# Fitting a minibinder to a nucleotidyltransferase

A tryptophan sits on a β-strand of the target, a nucleotidyltransferase, alongside a phenylalanine and a histidine. The helices nearby are rich in arginine.

Target sequence: MHPQTLVRDHTVYACVIGSRAFGLATEGSDTDRRGVFLAPTALFWRFDKPPTHVEGPAAEQFSWELERFCELALRANPTVLECLHSPLVEYADDTGRELLALREAFLSRRVHETFTGYARGQRRKLEAGFRTRGAPRWKHAMHLLRLLTSVRDLLRTGRLTLDVGDRREPLLAVRRGEVPWHEVESWMTRLEREAEQAARRSPLPELPDRRRVEDFLLRARRASALRPGPCDEAVGGAATGRGPGER

Starting binder, 69 residues: MEDLSKYSDAKVEKMLKYAKKNYEEAIEGLEEYLRSGLNDPLEIKQHKDHVEENYQEYMHVLAEYRRRQ

This is the structural model for those sequences.
Amino acid sequence: MHPQTLVRDHTVYACVIGSRAFGLATEGSDTDRRGVFLAPTALFWRFDKPPTHVEGPAAEQFSWELERFCELALRANPTVLECLHSPLVEYADDTGRELLALREAFLSRRVHETFTGYARGQRRKLEAGFRTRGAPRWKHAMHLLRLLTSVRDLLRTGRLTLDVGDRREPLLAVRRGEVPWHEVESWMTRLEREAEQAARRSPLPELPDRRRVEDFLLRARRASALRPGPCDEAVGGAATGRGPGER
Amino acid sequence: MEDLSKYSDAKVEKMLKYAKKNYEEAIEGLEEYLRSGLNDPLEIKQHKDHVEENYQEYMHVLAEYRRRQ
């Protein structure tokens, strides 16, 4: 099966992330689309396994297969967890809705390590760019502050909220370069310390609910295995001769 | 790519030092991510793109430095 067919026909969840999901979009902001597809179970029983992810078809579009997505979320991957908590849902079928109902089962104190590790990597990239340009990429500095704020608040409250709300204007001031780099740097350092403090008393569990997620994946695979085969066979008579009760 | 011919020899030498450091740090960042075990293919792609961008910048500055030797 062609990878683009998996995204076209087997997507169970699709959302928008990035500036639009954070409430930080400006004129000309990209639309960063993310999806989750459920590869037909029978494809895993063939010699050529389905892909774990698909890029496109749009330039800013990326999709994971459901199992890979769940594995990444259980490991507290920041990007994947943000997808689960996006306020901008473009599509969800019954499986996608069940996945969203589980979104809090993925959350654990592991988010401290993974989000701050991701933030440190992004900070090094900013500092490297500042070294050569004499100015940081201010959009990226803003998103790094947003990320650090998100993880601190997630550790404090147990809830991951992407929309920055009342923090929009202070963050946009950073995007416009109106906040000196020294102040942005101090702000990042303060947020890291606050996240560390929040992690010690966080309401989040030590580990995600791996069993509950695995049970969901098993149900999804079983349901997919019971569906009729892909339409890439010429089964026109089957499609036209099958009444509603065959579904 | 920026035209480097307008810069002094001292400026180009400083730019070379920074470009080399940035490239080395980009590689270290990718390696650190791979050791984390998170292994999101989207993040791996982004890290590899970052390494490639810094490699191209380093080679660009290095070529100008060597031209002046």

Every complex described here is a computed model, and every outcome is a prediction rather than a measurement. Each round makes one or more swaps in the working design, the best binder so far.

## The binder's loop and its flanking helices

Q: Round 1 makes the swap Asp40→Asn in the loop between the binder's helices. The starting design cannot be placed reliably on the target, so Asp40 has no known partners. What happens?

A: Predicted affinity increases greatly, and this becomes the working design. Asn40 hydrogen-bonds to target Trp64 and Asn77 and packs against both, as well as Leu72. A neutral amide probably suits this partly nonpolar spot because it sheds water more easily than a carboxylate and can donate hydrogen bonds.

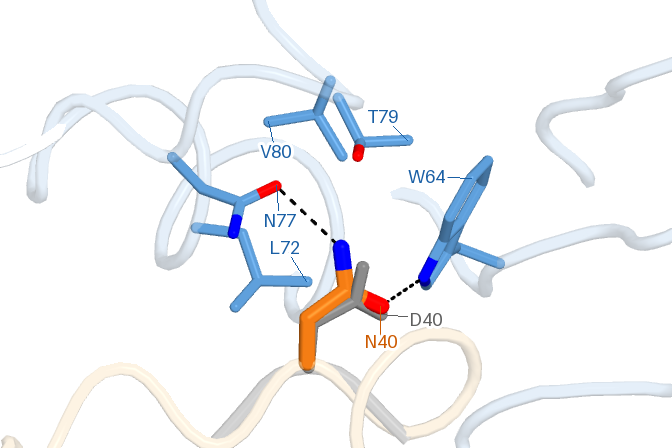
Asp40→Asn, with the old side chain gray, the new one orange, and target Trp64, Leu72 and Asn77 blue. Here and below, any dashes link polar atoms that lie close in one sampled model; only those that persist from model to model count as bonds in the text.

Q: Round 2 tries Glu32→Lys/Tyr33→Phe/Leu38→Phe/Leu42→Val. Glu32 forms a salt bridge with target Arg124, Tyr33 grazes target Asn77, Leu38 rests on target Arg75, and Leu42 lies against target Arg34, Phe62 and Trp64. How does the variant fare?

A: Predicted affinity decreases sharply, and the swaps are dropped. No reliable complex emerges, so contacts cannot explain the loss. Shortening Leu42 may contribute, but its effect is not isolated.

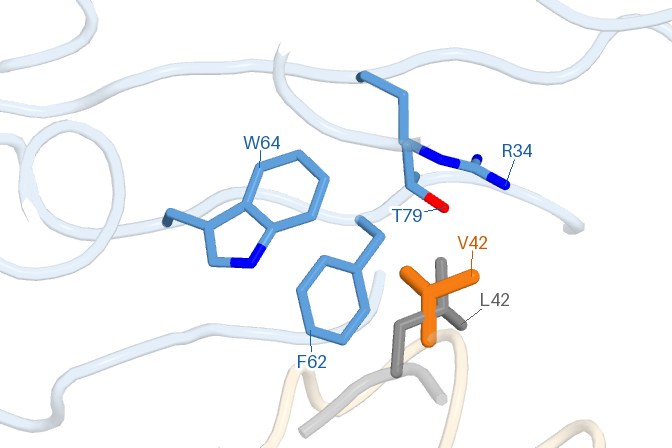
Leu42→Val beside target Arg34, Phe62 and Trp64.

Q: Round 3 brings Tyr18→Leu/Ala19→His/Lys21→Leu/Asn39→Asp. Tyr18 and Lys21 lean on target Arg131, the lysine placing like charges together. Ala19 has no steady partner, and Asn39 brushes target Arg68 and Leu72. What follows?

A: Predicted affinity increases, and all four swaps are kept. Leu18 and Leu21 pack against target Arg131, His19 meets target Thr132, and Asp39 makes a salt bridge and a backbone hydrogen bond with target Arg68. Better charge matching is a plausible reason, though no single swap can take the credit.

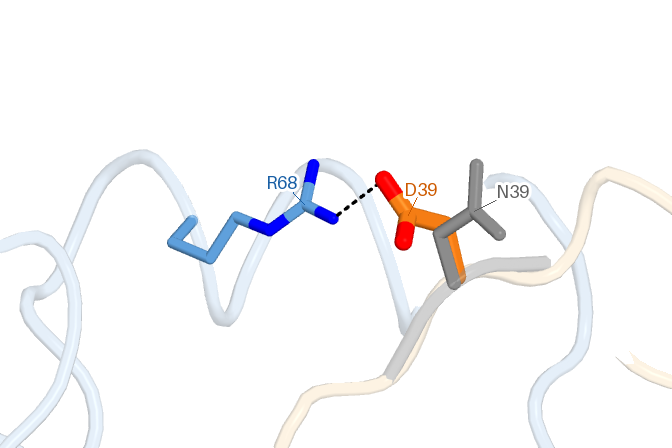
Asn39→Asp next to target Arg68.

## The aromatic patch and the arginine-rich helix

Q: Round 4 puts Pro41→Ile/Glu43→Asn at the start of the binder's second helix. Pro41 sits against target His53, Phe62 and Trp64, while Glu43 hydrogen-bonds to target Asn77 and Thr79 and touches Tyr118. What is the effect?

A: There is a large decrease in predicted affinity, so neither swap stays. Asn43 keeps the hydrogen bonds but loses target Tyr118. Neither Ile41 nor Asn40 packs against target Trp64, and binder Asp39 loses its salt bridge, suggesting that the loop shifts.

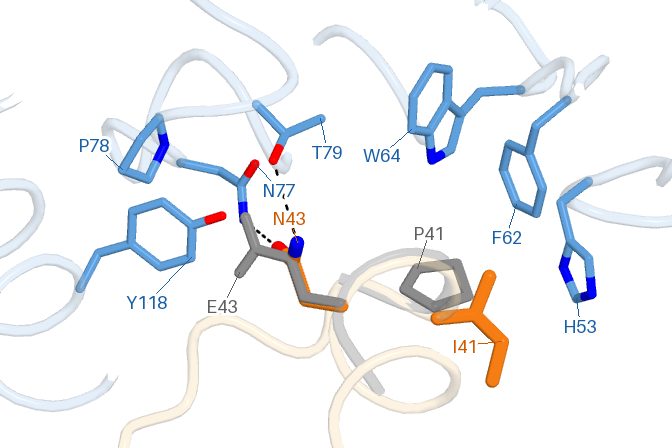
Pro41→Ile/Glu43→Asn among target His53, Phe62, Trp64, Asn77, Thr79 and Tyr118.

Q: Round 5 places Glu25→Tyr/Glu32→Ile in the binder's first helix. These glutamates form salt bridges with target Arg131 and Arg124, respectively. How does the prediction respond?

A: Predicted affinity decreases steeply, and the pair is discarded. Tyr25 lies along target Arg124, Glu127, Ala128 and Arg131, hydrogen-bonding to the last. Ile32 meets target Arg120 and Gly121, and binder Glu28 takes over the bridge to Arg124. However, binder Asn22 loses its bond to Arg131, and Pro41 leaves target Phe62 and Trp64. The new contacts apparently cannot repay the losses.

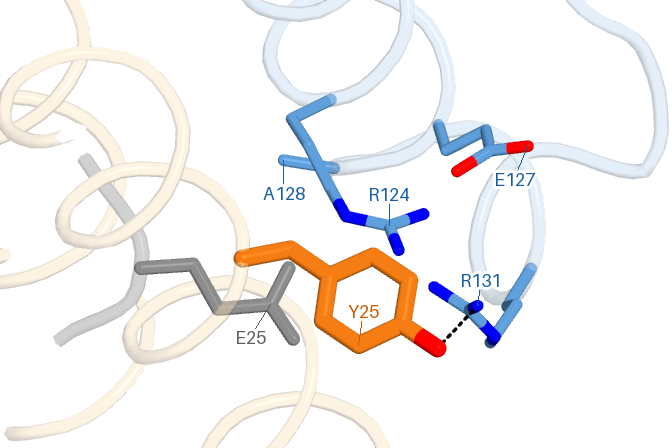
Glu25→Tyr with target Arg124, Glu127, Ala128 and Arg131.

Q: Round 6 tests Asn22→Asp. The asparagine nestles against target Ala128 and hydrogen-bonds to its backbone, as well as to target Arg131 and Thr132. What does a charge do here?

A: It decreases predicted affinity, so Asn22 stays. Asp22 forms a salt bridge with Arg131 and still bonds to Thr132, but loses Ala128. The likely reason is that aspartate cannot donate a hydrogen bond to a backbone carbonyl.

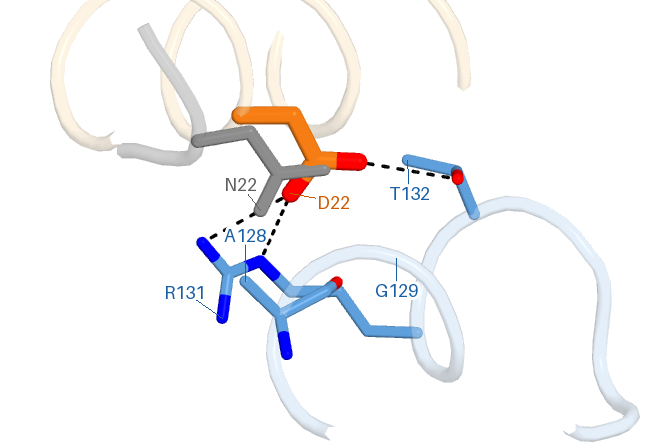
Asn22→Asp near target Ala128, Arg131 and Thr132.

Q: Round 7 combines Leu21→Asp/Pro41→Leu. Leu21 touches target Arg131, and Pro41 touches the target's aromatic patch of His53, Phe62 and Trp64. What results?

A: Predicted affinity decreases greatly, and the working design stands. Asp21 finds no steady partner, and Leu41 retains only His53. Binder Asn40 loses Trp64, and Asp39 loses its backbone bond to target Arg68. A new salt bridge from binder Glu57 to target Arg133 seems too little to compensate.

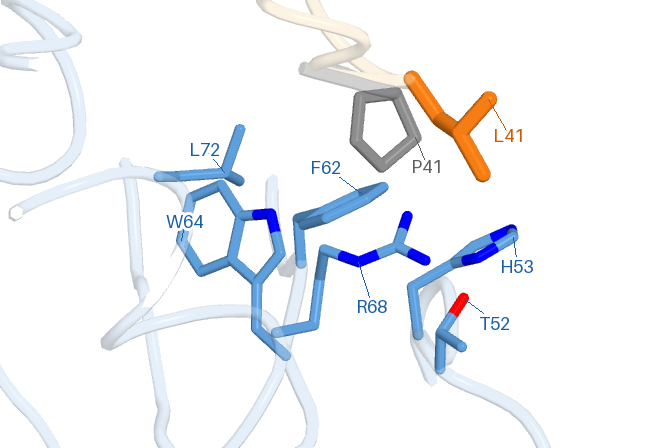
Pro41→Leu facing target His53, Phe62 and Trp64.

Q: Round 8 introduces Glu32→Pro/His47→Leu. Glu32 pairs with target Arg124, while His47 only skims target Lys125. Which way does it go?

A: Predicted affinity decreases, and both swaps are set aside. Pro32 makes no lasting contact, and Leu47 remains marginal. Binder Gly37 loses a backbone hydrogen bond to target Arg75, and Asp39 its salt bridge to target Arg68. Proline inside the first helix may distort it and displace the following loop.

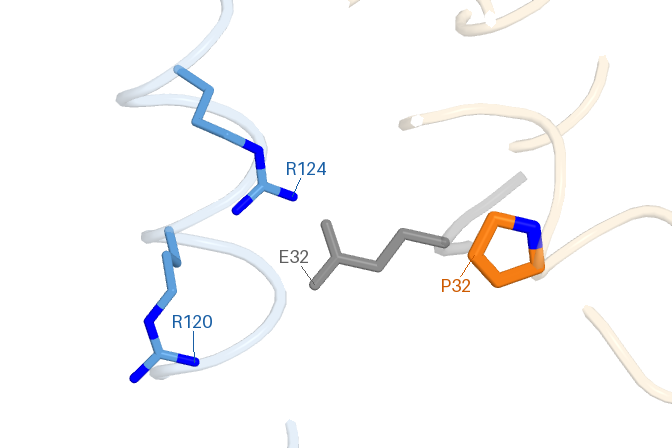
Glu32→Pro opposite target Arg120 and Arg124.

Q: Round 9 makes only Leu21→Met, where leucine rests on target Arg131. What changes?

A: Predicted affinity is essentially unchanged, and Leu21 remains. Methionine rests on the same arginine, so either nonpolar side chain seems adequate.

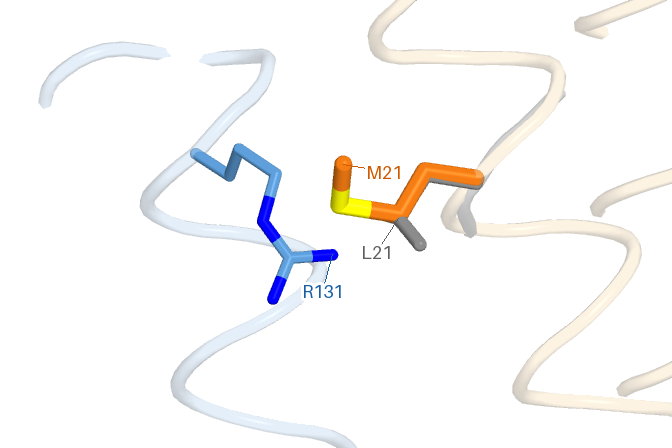
Leu21→Met beside target Arg131.

Q: Round 10 tries Leu21→Met/Leu42→Gln. Leu21 contacts target Arg131, and Leu42 contacts target Arg34, Phe62 and Trp64. How does this pair do?

A: The pair decreases predicted affinity and is dropped. Met21 keeps its contact, but Gln42 holds only Phe62, and binder Asp39 loses its backbone bond. Since Met21 alone was neutral, the likely cause is polar glutamine fitting the aromatic surface poorly.

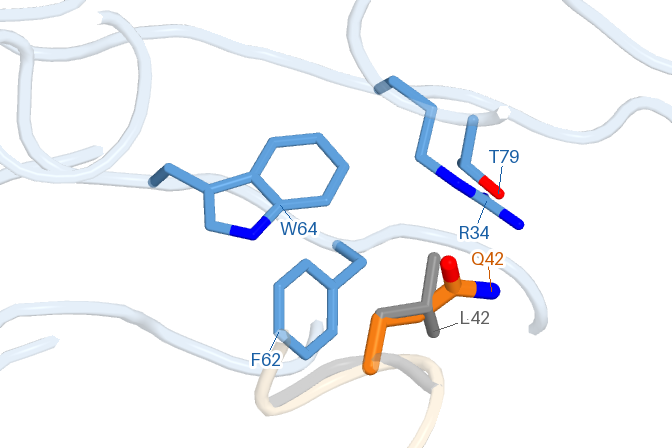
Leu42→Gln with target Arg34, Phe62 and Trp64.

Q: Round 11 tests Pro41→Leu alone, replacing the ring that meets target His53, Phe62 and Trp64. What is the outcome?

A: Predicted affinity decreases sharply, so proline stays. Leu41 touches only His53, binder Asn40 loses Trp64, and Glu43 leaves target Tyr118, although binder Glu57 again pairs with target Arg133. This swap could account for round 7 by itself. Proline's compact, rigid ring probably both fits the aromatics and positions its neighbor Asn40.

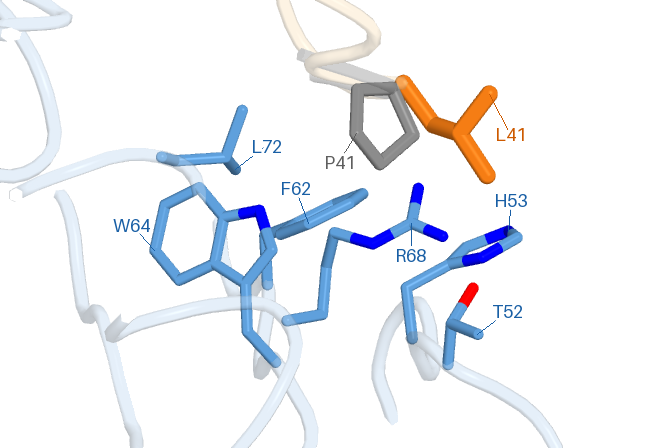
Pro41→Leu amid target His53, Phe62, Trp64, Arg68 and Leu72.

## Around target Arg124 and Lys125

Q: Round 12 makes Gly29→Ala in the binder's first helix, where glycine just reaches target Arg124. What does the added methyl do?

A: Predicted affinity holds about level, and Gly29 is retained. Ala29 has no steady target contact, which suggests that the methyl adds little to the interface.

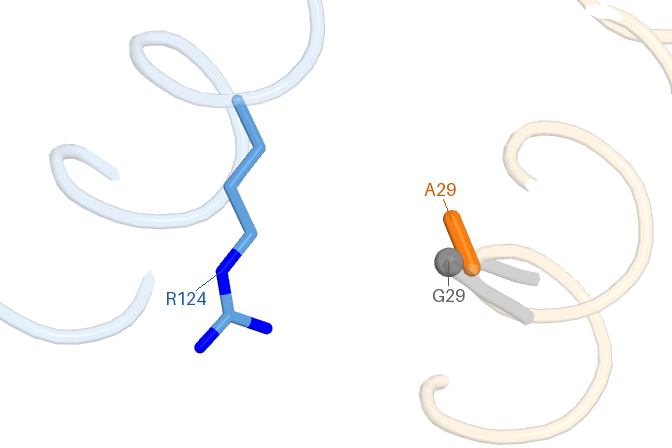
Gly29→Ala near target Arg124.

Q: Round 13 tries Glu32→Arg/His50→Tyr. Glu32 has its salt bridge to target Arg124, and His50, in the second helix, lies against target Lys125. What happens?

A: Predicted affinity increases, and both swaps join the working design. The contacts do not explain why: Arg32 sits near the like-charged Arg124, Tyr50 has the same partner as before, and binder Glu43 loses target Tyr118. The larger ring may cover the lysine's hydrocarbon stem better, but neither swap is tested alone.

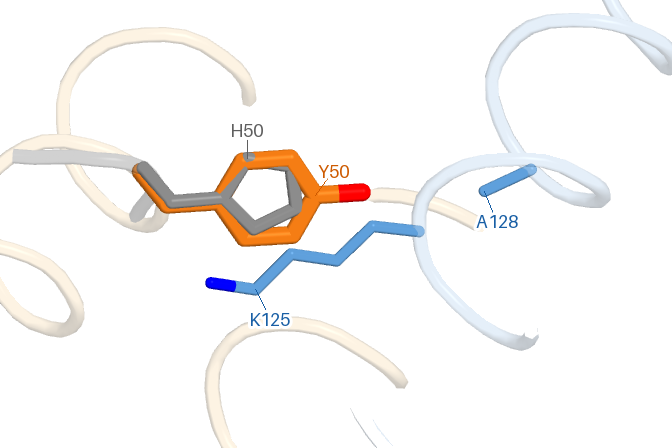
His50→Tyr alongside target Lys125 and Ala128.

## Polar contacts across the site

Q: Round 14 combines Asn22→Tyr/Glu25→Ser/Leu38→Asp/Pro41→Tyr. Asn22 bonds to target Ala128, Arg131 and Thr132, and Glu25 pairs with that arginine. Leu38 makes a backbone hydrogen bond with target Arg75, and Pro41 covers the aromatic patch. How does the design fare?

A: Its predicted affinity decreases greatly, and nothing is kept. The binder can no longer be placed with confidence. Earlier losses at positions 22 and 41 make those swaps plausible suspects.

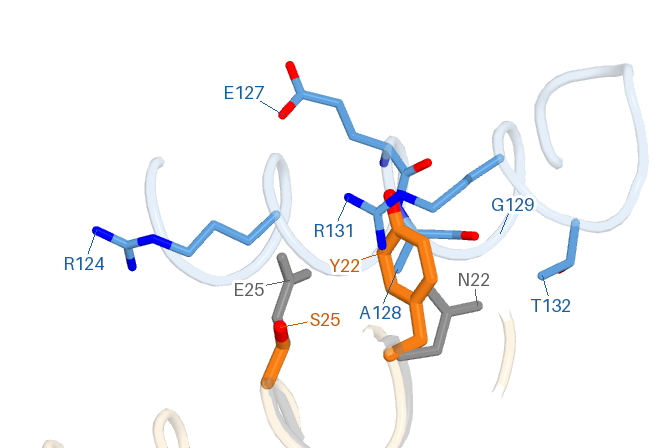
Asn22→Tyr/Glu25→Ser, overlaid on the earlier design's pose, with target Arg124, Ala128, Arg131 and Thr132.

Q: Round 15 makes Leu38→Ile/Glu43→Arg. Leu38 has its backbone bond with target Arg75, and Glu43 hydrogen-bonds to target Asn77 and Thr79. What follows?

A: A large decrease in predicted affinity rules the pair out. There is no dependable complex to inspect. Arginine cannot accept hydrogen bonds as glutamate does, and β-branched isoleucine might strain the loop, so either could contribute.

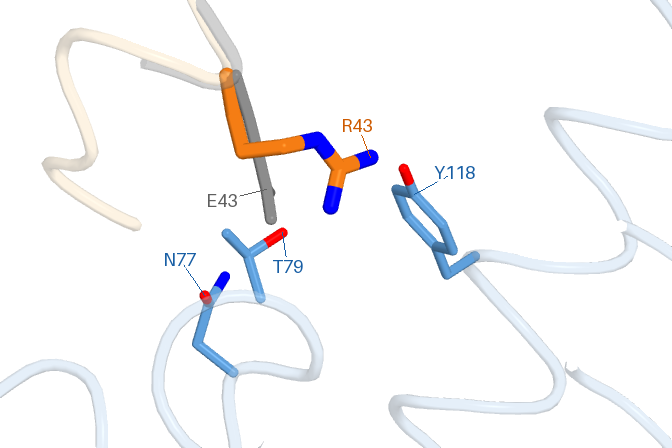
Glu43→Arg, overlaid on the earlier design's pose, with target Asn77, Thr79 and Tyr118.

Q: Round 16 tries Leu21→Met/Leu42→Ala/Glu43→Trp/His47→Asp. Leu21 touches target Arg131, and Leu42 touches target Arg34, Phe62 and Trp64. Glu43 bonds to target Asn77 and Thr79, and His47 grazes target Lys125. What is the result?

A: Predicted affinity decreases steeply, and the swaps are discarded. Trp43 packs against target Pro78, Thr79 and Tyr118 and bonds to Thr79, while Asp47 forms a salt bridge with Lys125. But Ala42 scarcely reaches Phe62, binder Asn40 loses its bond to Trp64 and its contact with target Leu72, and binder Lys45 leaves target Glu55. These losses probably outweigh the gains.

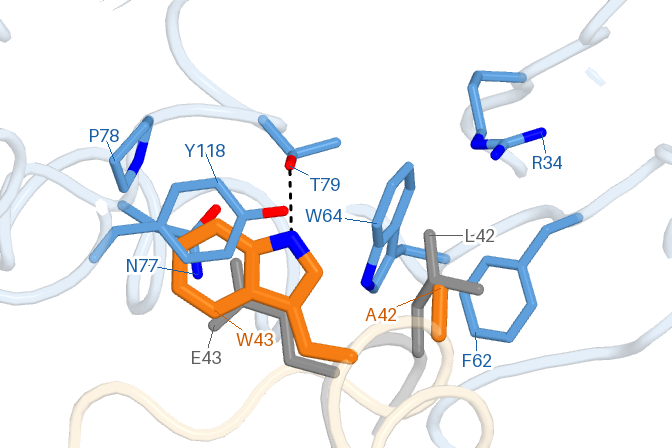
Glu43→Trp/Leu42→Ala among target Phe62, Trp64, Asn77, Thr79 and Tyr118.

## The whole interface

The best design comes from round 13 and carries Tyr18→Leu/Ala19→His/Lys21→Leu/Glu32→Arg/Asn39→Asp/Asp40→Asn/His50→Tyr. Its predicted affinity is far above that of the start.

Final sequence: MEDLSKYSDAKVEKMLKLHKLNYEEAIEGLERYLRSGLDNPLEIKQHKDYVEENYQEYMHVLAEYRRRQ

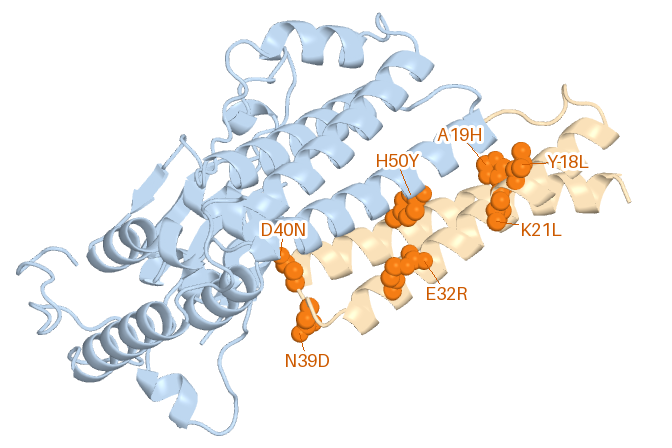
The final complex, with the target pale blue, the binder pale orange and side chains that differ from the start as orange spheres.

Around target Trp64, the predictions favor a neutral amide at binder position 40, proline at 41 and a full-sized nonpolar side chain such as leucine at 42. Glutamate at 43 supplies hydrogen bonds to target Asn77 and Thr79, though it is never swapped alone.

Around target Arg131, they favor asparagine at binder position 22 and accept leucine or methionine at 21, with Glu25 providing a salt bridge. Binder Leu18, His19, Leu21 and Asp39 are supported only as a group, as are Arg32 and Tyr50, and Asp39's contacts with target Arg68 do not persist in the final model.

The predictions argue against aspartate at binder positions 22 and 40 and against replacing Pro41. Less directly, they disfavor a small or polar residue at 42 and proline within the first helix. Above all, they favor preserving the fit around target Trp64 over adding contacts elsewhere.